Designing a minibinder for FlgN

A lone phenylalanine is the only aromatic residue in a mostly helical site on FlgN, a flagellar export chaperone from Desulfonatronovibrio. Our binder has 65 residues. All structures and binding changes here are computational predictions rather than measurements.

Target: MKIEAGLIRQKQALGLLYSLLEEEFSALLENSPQQVSSIEFSIQELIRQLMDEKEAIKKILTENSFADLNEYKNSLEQGENRIISEEIEDIKVLEEQCSHQAMKNNRIASALAEQSAGMLSFFYDSVTPRQQNVYSAQGRWNDKPSKHTGLLKGRM

Starting binder: MSPEMEEFLEAARAVVKDPSPENIERLRKAYERVIESGTDDPYVIRAVFTYIAPSLVKGLIKAGN

Predicted complex (target, then binder):
Amino acid sequence: MKIEAGLIRQKQALGLLYSLLEEEFSALLENSPQQVSSIEFSIQELIRQLMDEKEAIKKILTENSFADLNEYKNSLEQGENRIISEEIEDIKVLEEQCSHQAMKNNRIASALAEQSAGMLSFFYDSVTPRQQNVYSAQGRWNDKPSKHTGLLKGRM
Amino acid sequence: MSPEMEEFLEAARAVVKDPSPENIERLRKAYERVIESGTDDPYVIRAVFTYIAPSLVKGLIKAGN
Repeated sequence: MKIEAGLIRQKQALGLLYSLLEEEFSALLENSPQQVSSIEFSIQELIRQLMDEKEAIKKILTENSFADLNEYKNSLEQGENRIISEEIEDIKVLEEQCSHQAMKNNRIASALAEQSAGMLSFFYDSVTPRQQNVYSAQGRWNDKPSKHTGLLKGRM
Repeated sequence: MSPEMEEFLEAARAVVKDPSPENIERLRKAYERVIESGTDDPYVIRAVFTYIAPSLVKGLIKAGN
């Protein structure tokens, strides 16, 4: 199994995850929400698979009496230690790249959502008759902005 | 708002609070039900999915190696 094979699978999956996040960025710029949602579905599955790979490695380490991956790599000959250390560093770099891209994607998507919500709200305000059953139909009038971090609505 | 979209939003909130495999699976099933029902709001789904992705990646990083 080995630990090394698991690290290689992690690195490959993170490369794919980064590619999906970049495709999502392009789909956001094209304003294709169904395409974005389909990509996000794949992203979530891949993240679940990555978490399973990390757990599998931790199980192997424990079963072989290693406390963590660092202890395992320090038990290896210098050549093998260097190879594994490079793989671990590559994984960390890819994880940072994925984090940054996901944050960029979120910022653009939040701005798009705020733009759409504003247009819909304006339309409804201009065509809605006198209010009735406001409390029963949608809960409190504009209640969500005051209680959640949604106060910002993605303006930034 | 449809019951399917309501469950989707609740499952998404659960993932934000705790990105466990169980909560991620709940969200995936909720998404599939929204699509099957034809009640999906693609702009809401896009906003929700892109909101939770940074949290999922942070959780992945925290899991470590």

That phenylalanine, target F41, meets the binder's second helix, while the third helix supplies most other contacts. Each round mutates the parent, meaning the best design so far.

Problem 1. Does Y31M + R46W + G64Q give FlgN a stronger partner?

Solution. No, a far weaker one is predicted. In the parent, Y31 touches target F41, R46 hydrogen-bonds to target N31, and G64's backbone bonds to target K54. The mutant cannot be placed reliably, and no single mutation can be blamed.

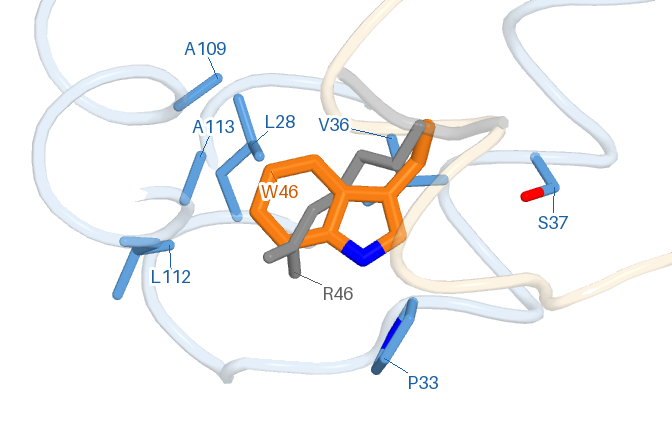
R46W near target L28, P33 and V36, with the old side chain gray, the new one orange and target residues blue. Here and below, any dashes link polar atoms that lie close in one sampled model; the text goes by what most predictions agree on, which may be fewer bonds.

Problem 2. Does R46W + A53W + A63Y leave the target bound more firmly?

Solution. No, far less firmly in the model. Large rings replace R46 against target P33, A53 near target E40, and A63, whose backbone bonds to target K58. Crowding is plausible, but there is no dependable pose to check.

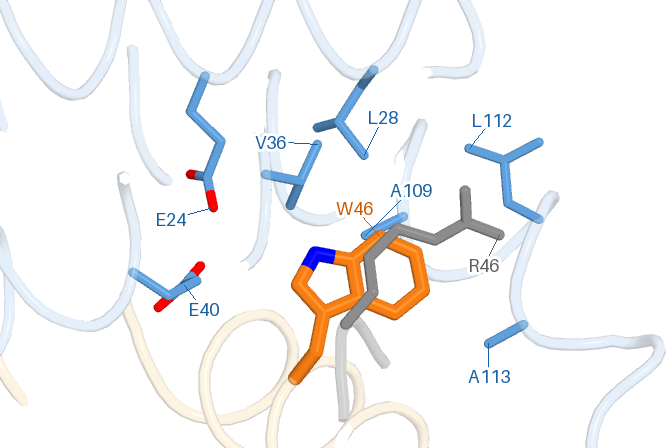
R46W beside target L28, V36 and L112.

Problem 3. Would L60W strengthen the binder's grip?

Solution. No, the predicted grip weakens sharply. On the third helix, L60 nestles against target L50, M51 and K54. Tryptophan leaves the placement uncertain, suggesting that this patch suits the smaller leucine.

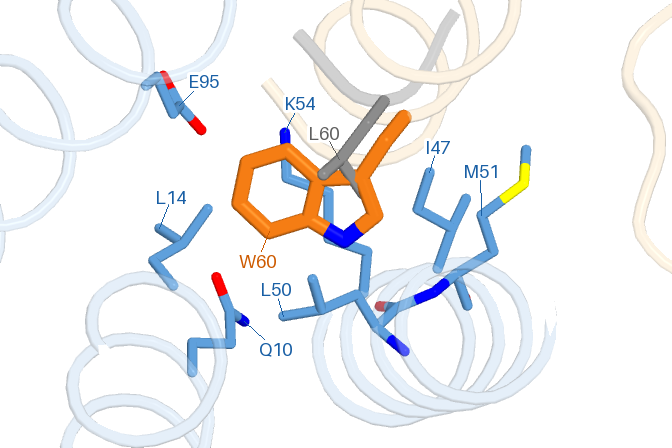
L60W among target L50, M51 and K54.

Problem 4. Does E32F + P42N + I61K make a stronger partner?

Solution. No, a much weaker one is expected. The parent's E32, P42 and I61 rest against target F41, P33 and E95, respectively. The mutant has no trustworthy pose, so the cause stays open.

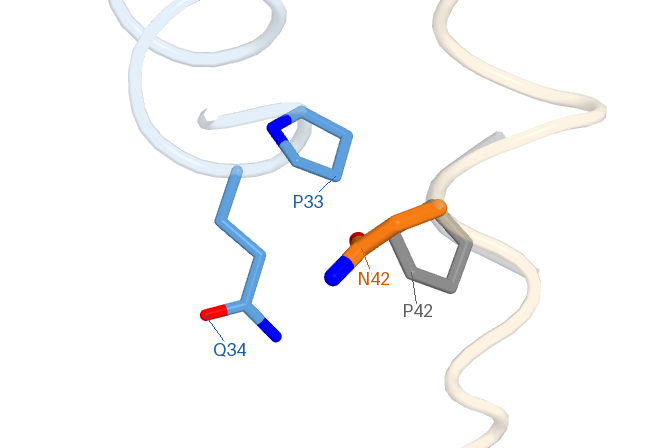
P42N overlaid on the parent's pose near target P33 and Q34.

Problem 5. Is FlgN held more firmly with G64V?

Solution. No, far less firmly, the model predicts. G64 lies just past the third helix, its backbone bonded to target K54. Branched valine may resist the turn that glycine allows, though its placement is unresolved.

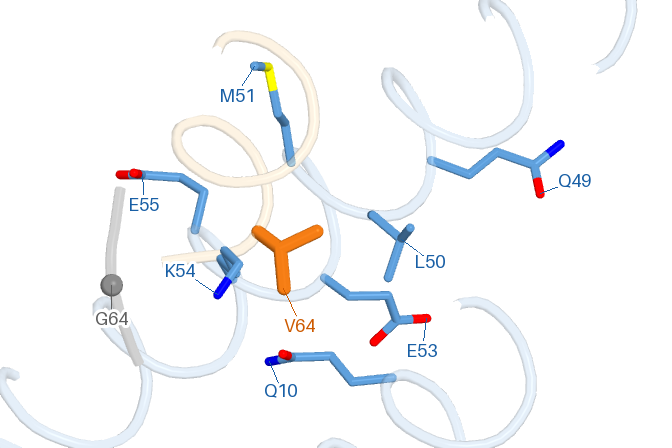
G64V overlaid on the parent's pose near target M51 and K54.

Problem 6. Would P19S + R46D + V57T tighten the grip?

Solution. No, the computed grip loosens greatly, with no clear pose. Loop residue P19 only grazes target M51, whereas R46 lies against target L28, P33 and V36, and V57 against target C98 and S99. Aspartate and threonine may be too polar for this packing.

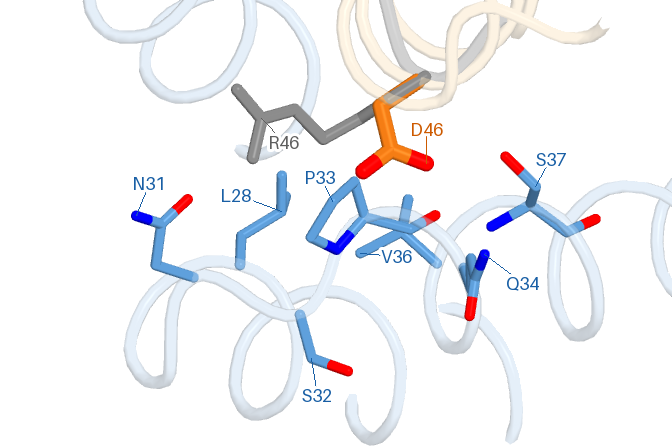
R46D overlaid on the parent's pose near target L28, N31 and P33.

Problem 7. Does Y43N give FlgN a stronger partner?

Solution. Yes, a far stronger one is predicted, and it becomes the parent. Early in the third helix, tyrosine leans on target P33; asparagine instead meets target L112 and A113, hydrogen-bonding to the L112 backbone. The binder shifts, bringing its P21, I24 and L27 against target R48, Q44 and F41. The small amide may permit better seating overall.

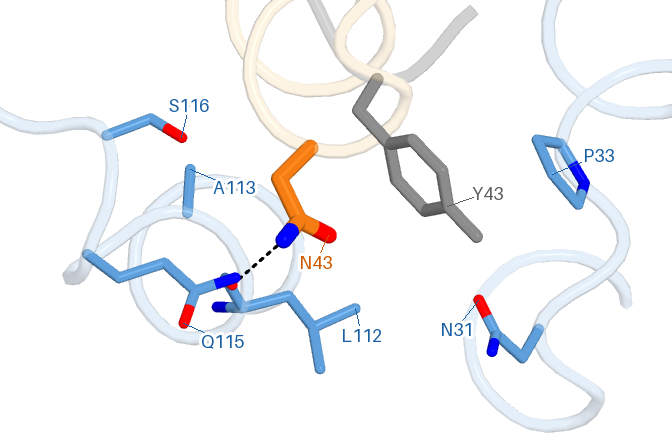
Y43N with target P33, L112 and A113.

Problem 8. Does Y31Q + I52V + V57A hold the target more firmly?

Solution. No, far less firmly in the prediction, which yields no reliable pose. The parent's Y31 hydrogen-bonds to target S37 and touches F41, I52 meets target Q44, and V57 meets target C98. Shrinking all three probably sacrifices packing.

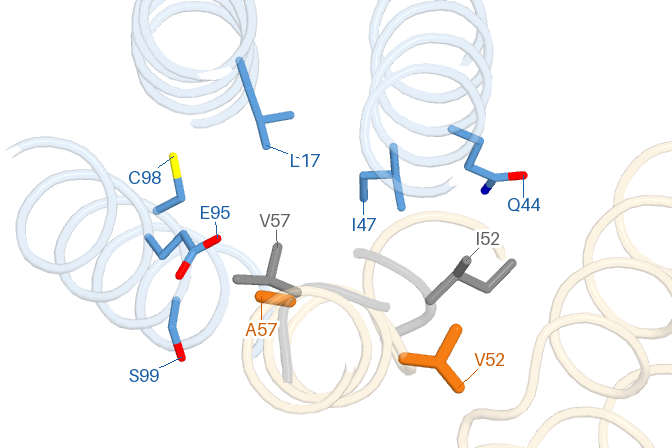
I52V and V57A near target Q44, C98 and S99.

Problem 9. Would R13K + V48T + N65D strengthen the grip?

Solution. No, predicted binding stays roughly level, and the parent stays. K13 and T48 gain contact with target F123, while the terminal residue gives up target Q10 and L69. These changes may cancel.

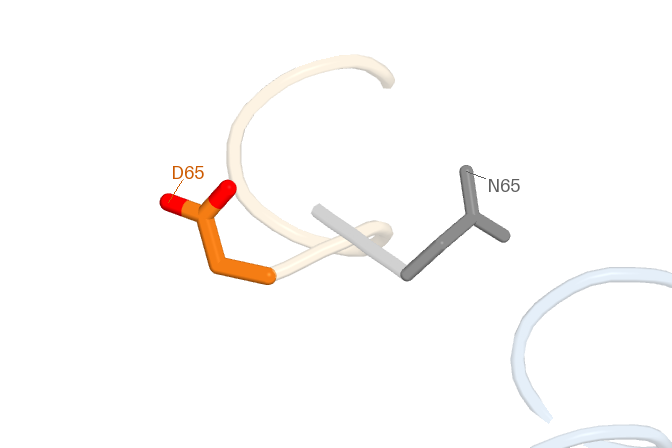
N65D, with the parent overlaid on the new pose and no target residue near enough to draw.

Problem 10. Does S20R + Y51F + A53W make a stronger partner?

Solution. No, a far weaker one is computed. R20 makes no lasting contact, F51 reaches target F123 and Y124, and W53 presses against target L21, E40 and I43. Meanwhile, binder A47 loses its backbone bond to target N106. The added bulk may displace neighbours on the third helix.

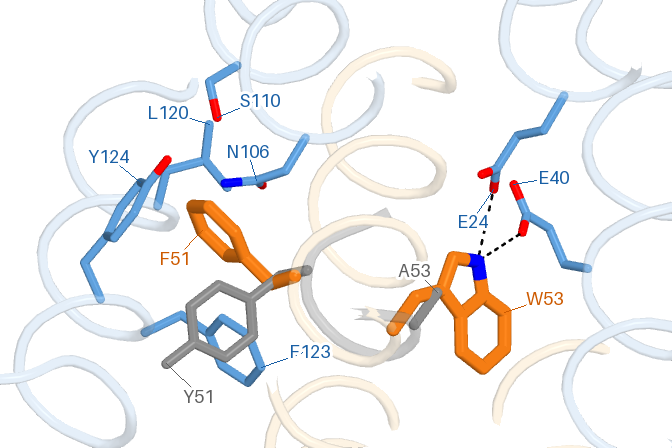
Y51F and A53W with target E40, N106 and F123.

Problem 11. Does G64A leave FlgN bound more firmly?

Solution. No, less firmly in the model. Alanine loses glycine's backbone bond to target K54, although binder L60 gains one. As with valine, a side chain may hinder the backbone's turn.

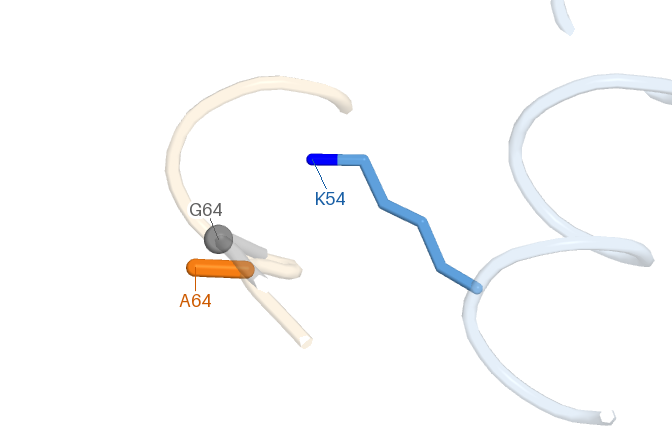
G64A beside target K54.

Problem 12. Would R46Q + A47V + V57I improve the grip?

Solution. Yes, predicted binding strengthens, and all three carry forward. Q46 keeps arginine's packing without its bond to target N31, V47 adds contact with target A109, and I57 extends to target L17 and I47. Fuller hydrophobic packing may explain the gain, though no mutation is tested alone.

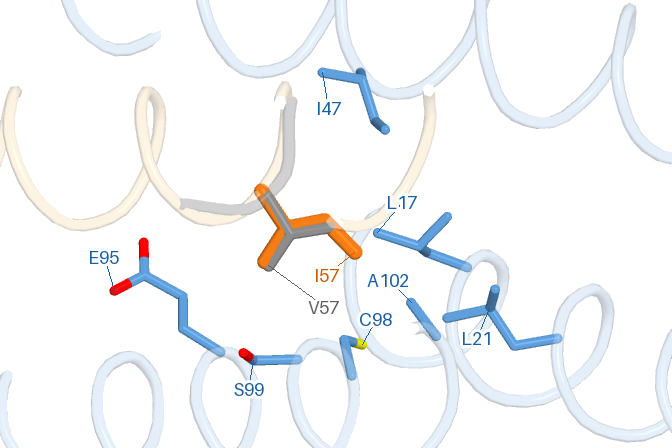
V57I among target L17, I47, C98 and S99.

Problem 13. Does A63V give the target a stronger partner?

Solution. No, an equivalent one is predicted, so alanine stays. At the third helix's end, valine touches target M51 and K54, but binder G64 loses its bond to K54, perhaps offsetting any benefit.

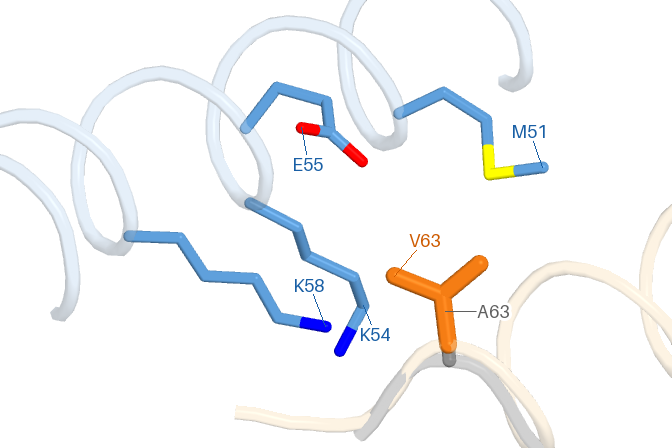
A63V near target M51, K54 and K58.

Problem 14. Is the target held more firmly with N65H?

Solution. No, about as firmly in the model, so asparagine stays. Histidine drops the hydrogen bond to target Q10 and only brushes target L69 and I88. The binder's terminal contacts appear dispensable.

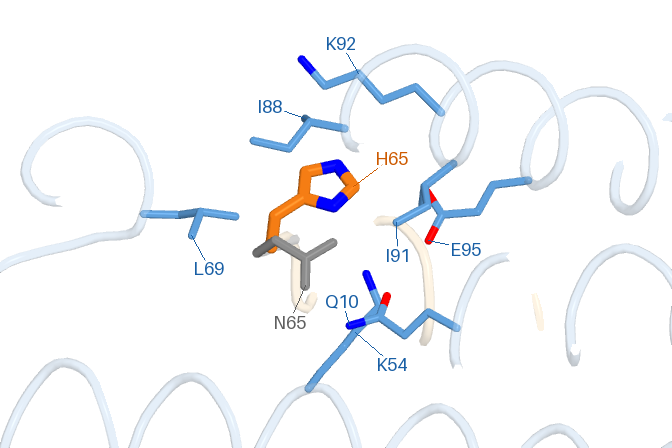
N65H with target Q10, L69 and I88.

Problem 15. Would P21S + V47E + L60W strengthen the grip?

Solution. No, the expected grip is far weaker. S21 largely releases target R48, E47 hydrogen-bonds to target N106 and Y124, and W60 reaches target L14 and E95. Burying a charge and accommodating a large ring may cost more than these contacts repay.

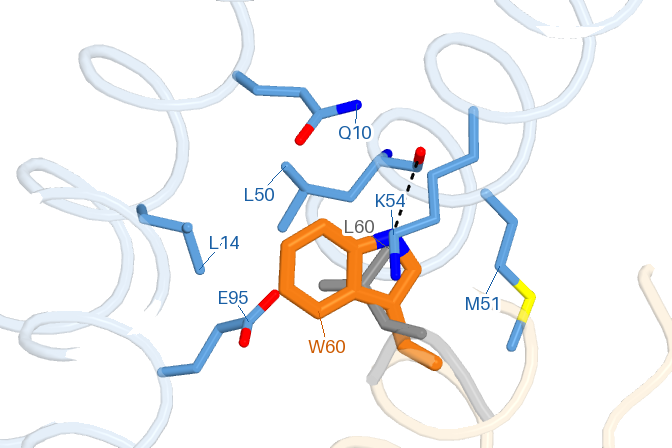
L60W among target L14, L50, K54 and E95.

Problem 16. Does Y31I + A53W + P54L make a stronger partner?

Solution. No, a much weaker one is predicted, with no secure placement. Isoleucine cannot reproduce Y31's hydrogen bond to target S37, and binder positions 53 and 54 both grow near target A102, possibly crowding it.

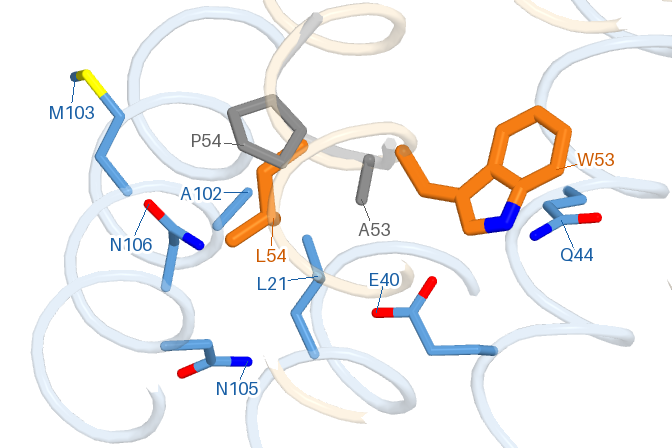
A53W and P54L overlaid on the parent's pose near target E40, A102 and M103.

Problem 17. Does I24L leave FlgN bound more firmly?

Solution. Yes, more firmly in the model, making this the parent. On the second helix, leucine touches target Q44 as isoleucine does, while binder P21, L27 and I52 lose packing. The contacts do not explain the gain.

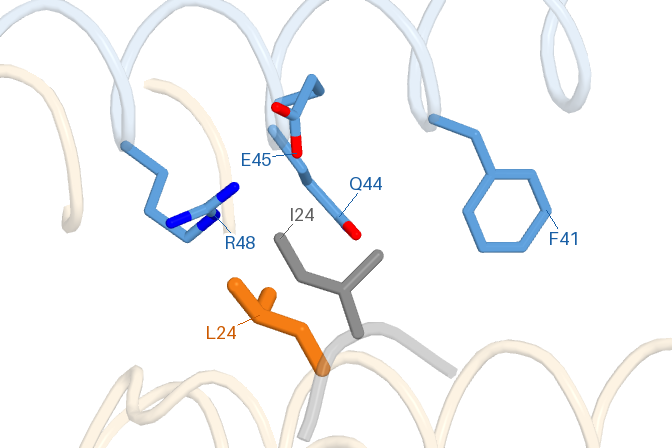
I24L near target F41, Q44 and R48.

Problem 18. Would M1P + V47A + F49L tighten the grip?

Solution. No, computed binding stays about where it is, and the parent is kept. P1 makes no stable contact, A47 retains target N106 and A109, and L49 keeps target S37 and F41 but loses E40. The smaller side chains seem adequate together.

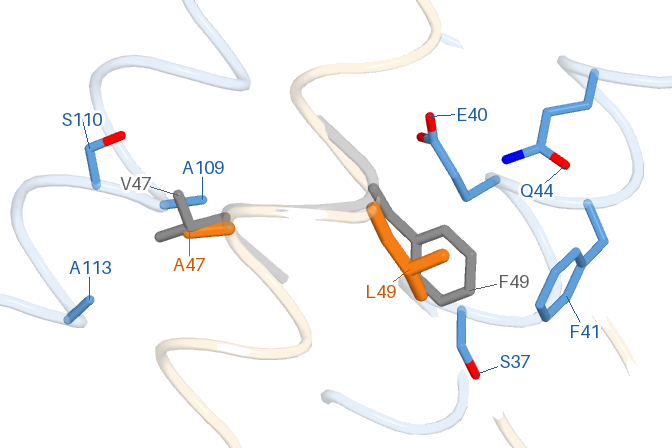
V47A and F49L with target S37, F41 and A109.

The best design is I24L + Y43N + R46Q + A47V + V57I, predicted to bind far better than the start.

Final binder: MSPEMEEFLEAARAVVKDPSPENLERLRKAYERVIESGTDDPNVIQVVFTYIAPSLIKGLIKAGN

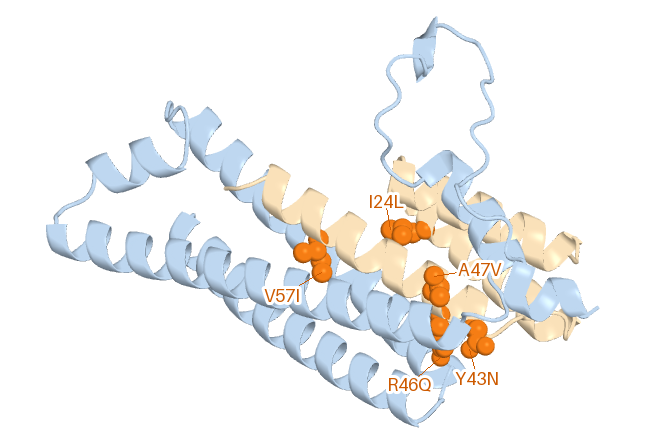
The final complex, with the target pale blue, the binder pale orange and side chains that differ from the start as orange spheres.

The predictions favor an interface carried by the binder's third helix, with asparagine at 43 near target A113 and medium-sized aliphatic residues farther along: I57 against target L17 and I47, and L60 against target L50 and M51. Glutamine at 46 and alanine or valine at 47 are accommodated. On the second helix, they favor leucine at 24 beside target Q44 and retain Y31 against target S37 and F41.

Binder positions 63 and 65 show some tolerance, but the predictions favor keeping glycine at 64 and avoiding tryptophan at 60. Less certainly, since these changes occur only in combinations, they disfavor tryptophan at 46 or 53, acidic residues at 46 or 47, and a small or polar residue at 57.